Client: The target is a DUF2508 domain-containing protein from Bacillota: MPKNKRSEKVRRAELSRYACEIGTIRENLSEAYSQFNSTSDPDALDACIFEISALRSRYNTALKHYRDRFY

The starting minibinder is: SPSPYVAGLVDLLIETIRSGDPDEEELLEELRELAEELGISPEVWEAMVNAARKHRDISADGAAELFIRLAEASGTAKSDEEFARLIAQ

Modelled complex:
């Protein structure tokens, strides 16, 4: 079927948003791992572990939404 | 460091190749169009896809690390020829 220009523009914008979200989470994970590797305070280490766990969950959720939308 | 859009595009490419979906070619064409908008040349994009297919059976983490380095090279290389030399190593 021929594609609608408006529909393709919307689809492209969605794809771009998934890429930006996933890339931002990856950057935040890199920062969190760096903080985890550079601190020795037990309370700070606990905070880093919770942050990394939350970010990993958000990353996997973003990938699942991508798959659900485009597969 | 690469933009979030480029880094995320690499992650989506790896996910698409790793999933093995029958519609892989259609999904790759949509990702190629986004890559074009982001300024990624056809030569660079083709090299990234070939690398992903070559490593289809490795872990997602290993493939993602390789593709992040490729995306960084794309942002650093002054020409497509320089990029091709960097990834040929």
């Amino acid at each position: 079927m021929p594609k609608n220009k408006r529909s393709e523009k919307v689809r492209r914008a969605e794809l771009s948003r998934y890429a930006c979200e996933i890339g931002t989470i990856r950057e935040n994970l890199s920062e969190a791992y760096s903080q985890f590797n550079s601190t020795s305070d037990p309370d700070a280490l606990d905070a880093c572990i919770f942050e990394i766990s939350a970010l990993r969950s958000r990353y996997n959720t973003a990938l699942k939404h991508y798959r659900d939308r485009f597969y | 460091s690469p933009s979030p859009y480029v880094a995320g595009l690499v992650d989506l490419l790896i996910e698409t190749i790793r999933s093995g979906d029958p519609d892989e070619e259609e999904l790759l064409e949509e990702l190629r169009e986004l890559a074009e908008e982001l300024g990624i040349s056809p030569e660079v994009w083709e090299a990234m896809v070939n690398a992903a297919r070559k490593h289809r059976d490795i872990s997602a983490d290993g493939a993602a690390e390789l593709f992040i380095r490729l995306a960084e090279a794309s942002g650093t290389a002054k020409s497509d020829e320089e990029f091709a030399r960097l990834i040929a190593q």

Consultant: All structures and binding effects discussed here come from computation rather than measurement.

Client: The first trial is L12A. In the binder's first helix, L12 rests against target A19, I22 and Y66. What happens?

Consultant: The replacement is predicted to destabilize the complex greatly, and the binder has no reliable placement. Alanine probably leaves too little side chain to cover this hydrophobic patch.

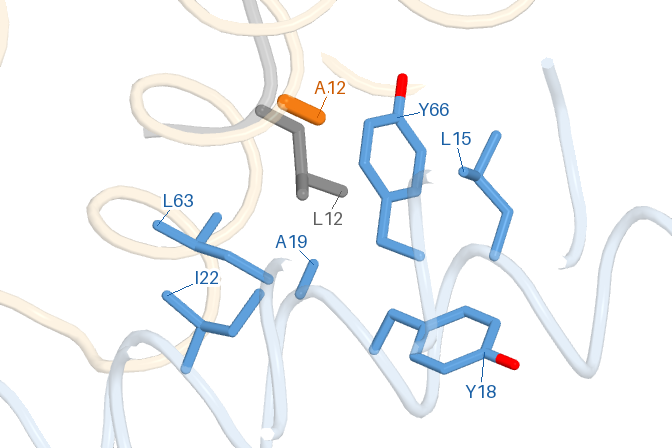
L12A is laid onto the earlier design's pose near target A19, I22 and Y66, with the old side chain gray, the new one orange and target residues blue. Only one of the repeated predictions is pictured each time, with dashes for its possible hydrogen bonds; the text follows the consensus of the predictions, so the two can differ.

Client: What about L34N? This leucine, in the binder's second helix, lies against target L15 and S16.

Consultant: Strong destabilization is predicted, with no dependable pose. Asparagine is close to leucine in size but polar, so the loss of nonpolar contact is the likely cause.

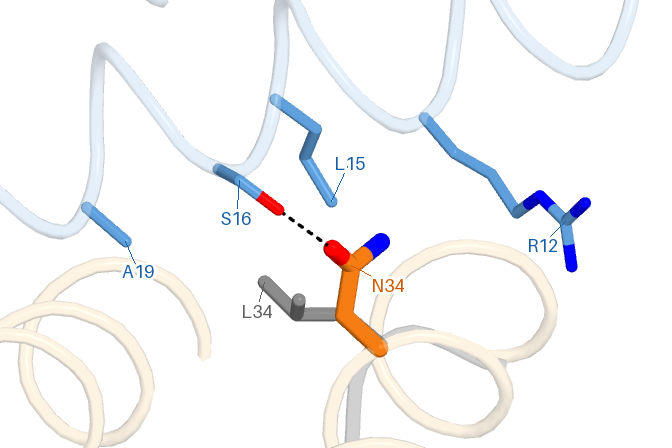
L34N is shown with target R12, L15, S16 and A19.

Client: L12K+L31W changes the binder leucine on target A19, I22 and Y66, and another on target L15. How does it fare?

Consultant: The pair is predicted to destabilize the complex severely. Its contacts are uncertain. Lysine may bury a charge, or tryptophan may crowd the interface, but their effects cannot be separated.

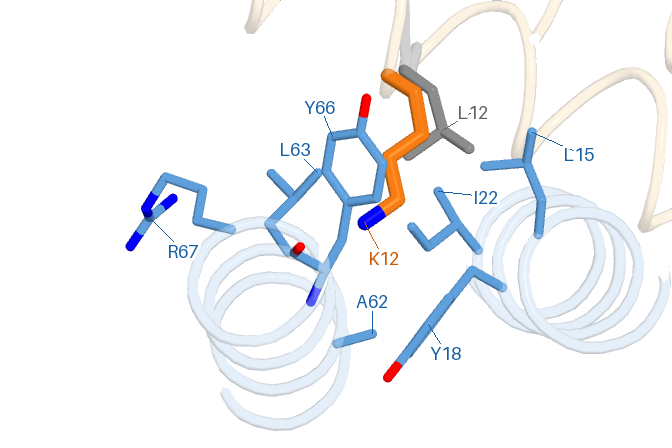
L12K is overlaid on the earlier design's pose beside target Y18, I22 and Y66.

Client: And G8H+E33R? Binder G8 grazes target A19, I22 and G23, while binder E33 forms a salt bridge with target R12.

Consultant: The prediction is a much less stable complex, without a trustworthy arrangement. Histidine may not fit where glycine sits, and arginine could repel target R12. Either might be responsible.

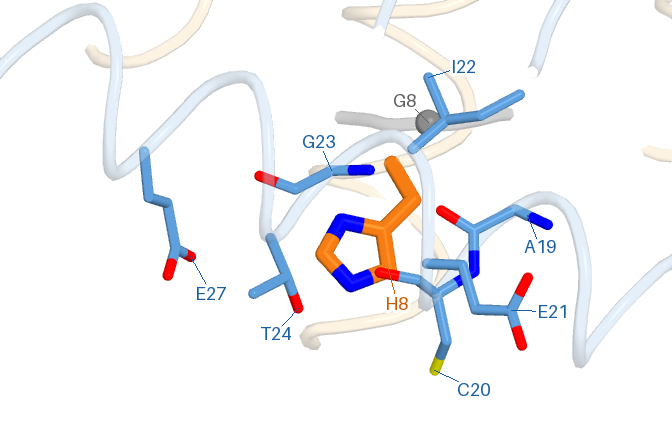
G8H appears with target A19, I22 and G23.

Client: In S19V+L34S, the binder's original serine hydrogen-bonds to target Y71, and its leucine meets target L15 and S16. What follows?

Consultant: Together they are predicted to destabilize the complex. No clear pose emerges, but valine cannot make serine's side-chain hydrogen bond, and serine offers little of leucine's nonpolar surface. Both losses could matter.

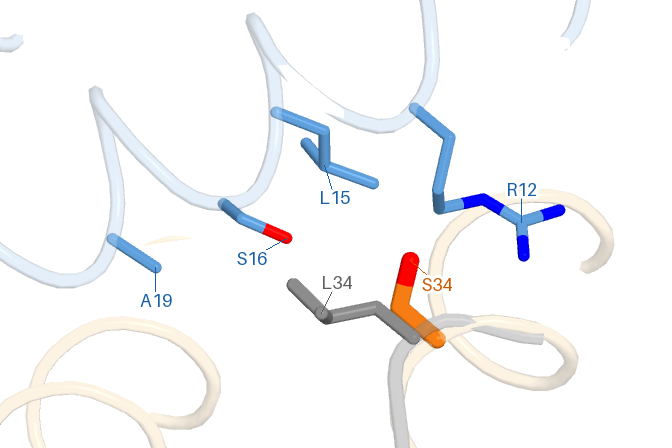
L34S is drawn beside target R12, L15 and S16.

Client: How about L9F+E30K? Binder L9 only brushes target A19, and binder E30 pairs with target R11.

Consultant: A large loss of stability is predicted, and the binding geometry is unresolved. Lysine facing arginine would turn attraction into repulsion, though this trial alone cannot exclude an effect of the phenylalanine.

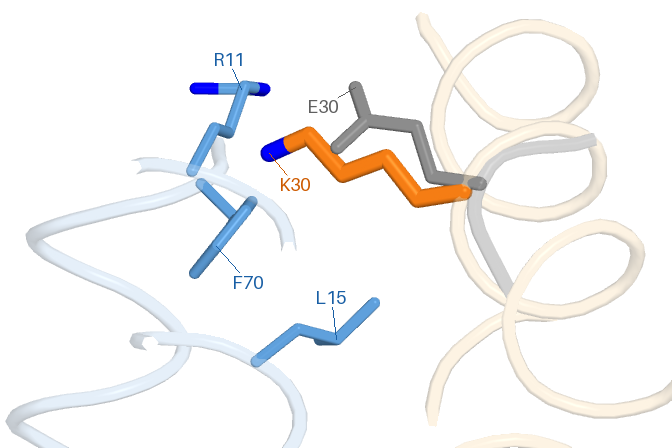
E30K is placed on the earlier design's pose near target R11, L15 and F70.

Client: Next is Y5L+E37A. Binder Y5 lies on target S16 and C20, and binder E37 makes a salt bridge to target R12.

Consultant: This is predicted to destabilize the complex. Binder L5 keeps the tyrosine's partners and adds target A19, but binder A37 hardly reaches R12, and binder P4, E33 and L34 lose some packing. The missing salt bridge is a plausible cause, though it is not isolated.

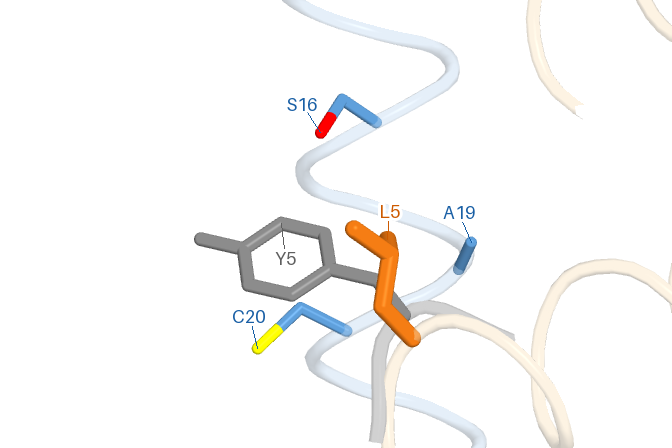
Y5L is shown against target S16, A19 and C20.

Client: What does P4T+D21Q do? Binder P4 sits on target C20 and G23, while D21, in a binder loop, skims target Y71.

Consultant: Predicted stability is about the same, so the starting design remains the current lead. The threonine adds target T24 and a hydrogen bond to target E27, and the glutamine settles against Y71, while binder E30 loses its packing on target R11. Added contacts need not bring a net gain.

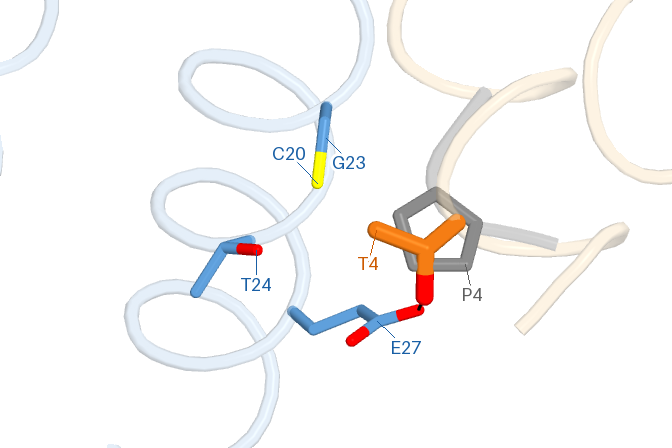
P4T appears beside target C20, G23, T24 and E27.

Client: And Y5E alone, replacing the binder tyrosine that touches target S16 and C20?

Consultant: It is predicted to stabilize the complex and becomes the current lead. The glutamate keeps only the C20 contact, and binder E33 loses packing against target R12, so contacts do not explain the gain. Extra negative charge may suit this arginine-rich target face.

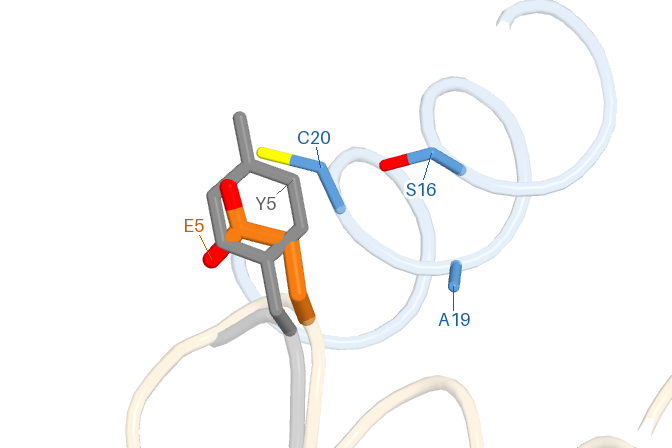
Y5E is drawn with target S16, A19 and C20.

Client: F67A+I68E alters the binder's fourth helix. In the current lead, F67 leans on target R26, and I68 has no consistent target contact. What is the result?

Consultant: The complex is predicted to be more stable, and both replacements carry forward. Each new side chain only grazes R26, while binder L34 gains contact with target R12. An acid near R26 may be favorable, but neither replacement can take the credit alone.

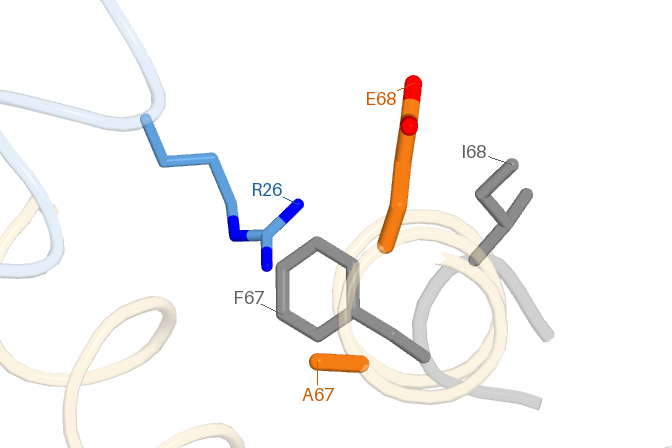
F67A+I68E is shown around target R26.

Client: What of D11A+L34E? Binder D11 touches target I22, hydrogen-bonds to Y59 and forms a salt bridge with R26. Binder L34 covers target R12, L15 and S16.

Consultant: These are predicted to destabilize the complex sharply. Both new residues make only faint contact, and binder P4 and E5 come away from target C20. Removing the aspartate's polar network and putting a charge beside target L15 could each be costly.

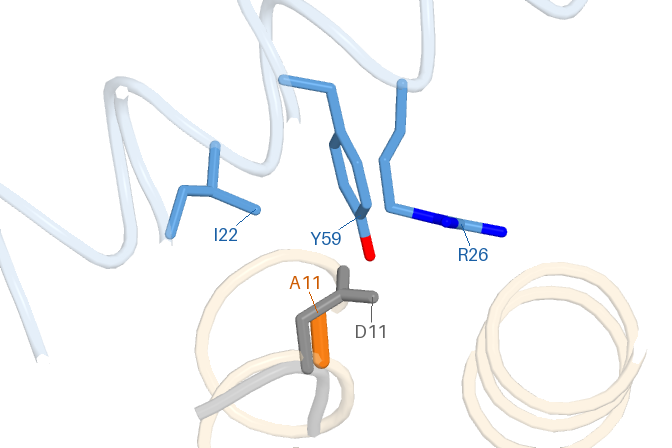
D11A appears with target I22, R26 and Y59.

Client: A71I replaces an alanine in the binder's fourth helix that has no lasting contact with the target. Does it matter?

Consultant: Stabilization is predicted, making this the current lead. Isoleucine reaches target R26, and its larger nonpolar side chain probably rests along the hydrocarbon part of that arginine.

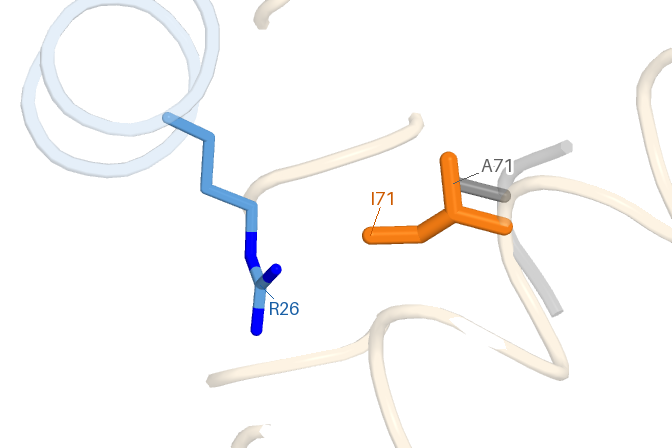
A71I is shown next to target R26.

Client: How does G8S fare? That binder glycine lightly touches target A19, I22 and G23.

Consultant: It is predicted to destabilize the complex greatly. Serine contacts A19 and I22 and hydrogen-bonds to the A19 backbone. However, binder E15 and T16 lose backbone hydrogen bonds with target Y71, and binder R18 approaches the like-charged target R67. Despite some new contacts elsewhere, even a small side chain here seems to shift the helix unfavorably.

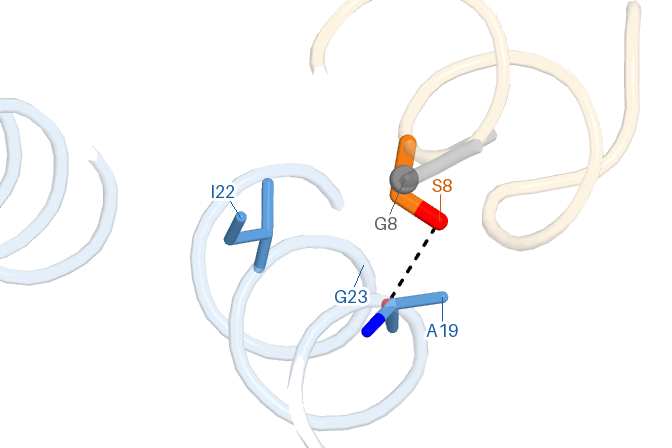
G8S is drawn among target A19, I22 and G23.

Client: Consider L27E+S74L. Binder L27 lies against target F70 and Y71, while binder S74 has no regular target partner.

Consultant: The pair is predicted to stabilize the complex and joins the current lead. The glutamate just brushes target R69 and F70, and the new leucine makes no steady contact. Binder P4 gains target E27 and binder E5 hydrogen-bonds to target S16, while several contacts with target Y71 disappear. The binder may seat itself differently, but the contacts single out neither replacement.

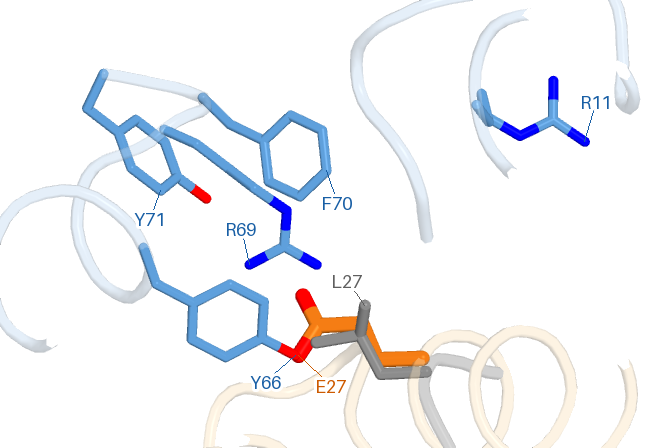
L27E appears near target R11, R69, F70 and Y71.

Client: What about L12I+L34Y? Binder L12 now touches target Y18, A19 and Y66, and binder L34 touches target R12, L15 and S16.

Consultant: Predicted stability is essentially unchanged, so the current lead stays. Isoleucine adds target L15 and I22, and tyrosine adds A19 and a hydrogen bond to S16, while binder P4, E5 and E15 each lose contact. Both positions appear to accept other sizeable, largely nonpolar side chains, although opposing effects could be cancelling.

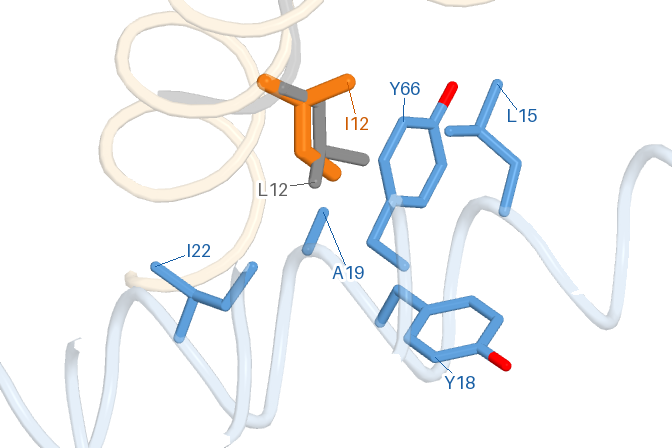
L12I is shown with target L15, Y18, A19, I22 and Y66.

Client: And L9F+E27Q? Binder L9 skims target A19, and binder E27 skims target R69 and F70.

Consultant: The predicted effect is neutral, and neither is kept. The same light contacts persist. Phenylalanine seems tolerated here, which points toward E30K as the problem in L9F+E30K, though the background differs.

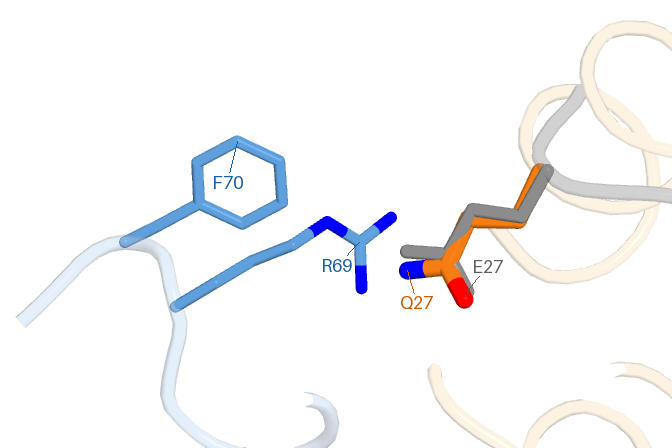
E27Q is drawn beside target R69 and F70.

Client: In P4N+S19D, the binder's proline starts against target G23 and E27, and its serine against target R67. What changes?

Consultant: The complex is predicted to be about as stable as before, and the current lead stands. Both positions keep their partners, and asparagine adds a hydrogen bond to target E27. As with threonine, that bond may merely replace one with water.

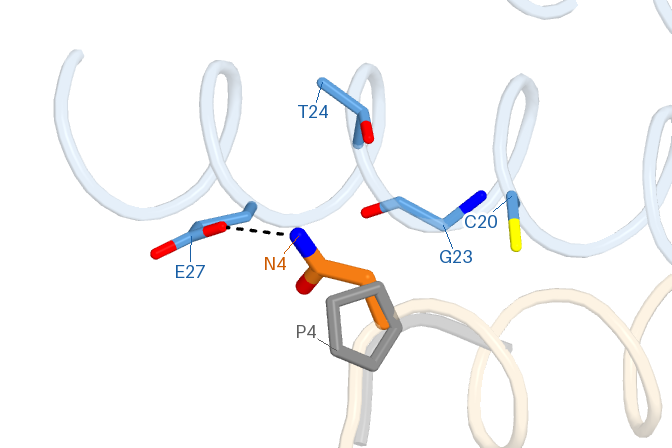
P4N appears with target C20, G23, T24 and E27.

Client: Which design comes out best overall?

Consultant: The one carrying Y5E+L27E+F67A+I68E+A71I+S74L, which is predicted to form a far more stable complex than the start, with a confidently modelled interface: SPSPEVAGLVDLLIETIRSGDPDEEEELEELRELAEELGISPEVWEAMVNAARKHRDISADGAAELAERLIEALGTAKSDEEFARLIAQ

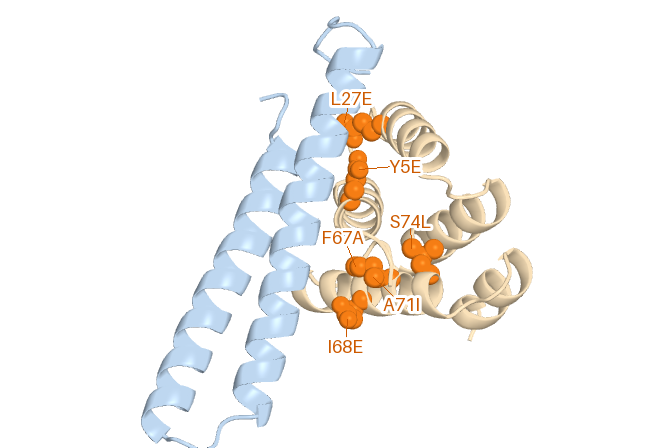
The whole final complex shows the target in pale blue and the binder in pale orange, with side chains that differ from the start as orange spheres.

Client: So what does this target want from a binder?

Consultant: The predictions favor a hydrophobic center, with binder L12 on target Y18, A19 and Y66, and binder L31 and L34 on target L15. Positions 12 and 34 suit substantial, mostly nonpolar side chains, while position 8 favors glycine, probably because the helices approach closely there.

Around that center, they favor acids facing the target's arginines. In the final model, binder D11 and E68 pair with target R26, binder E15 with target R67, binder E30 with target R11, and binder E33 and E37 with target R12. Binder D11 and T16 also hydrogen-bond to target Y59 and Y66, respectively. Glutamate at binder position 5 and isoleucine at 71 each improve predicted stability as single replacements.

The predictions argue against small or strongly polar residues at binder positions 12 and 34, and against adding a side chain at 8. Removing or reversing the salt-bridging acids also looks unfavorable, although that evidence comes from paired replacements. Extra hydrogen bonds at position 4 bring no evident predicted benefit.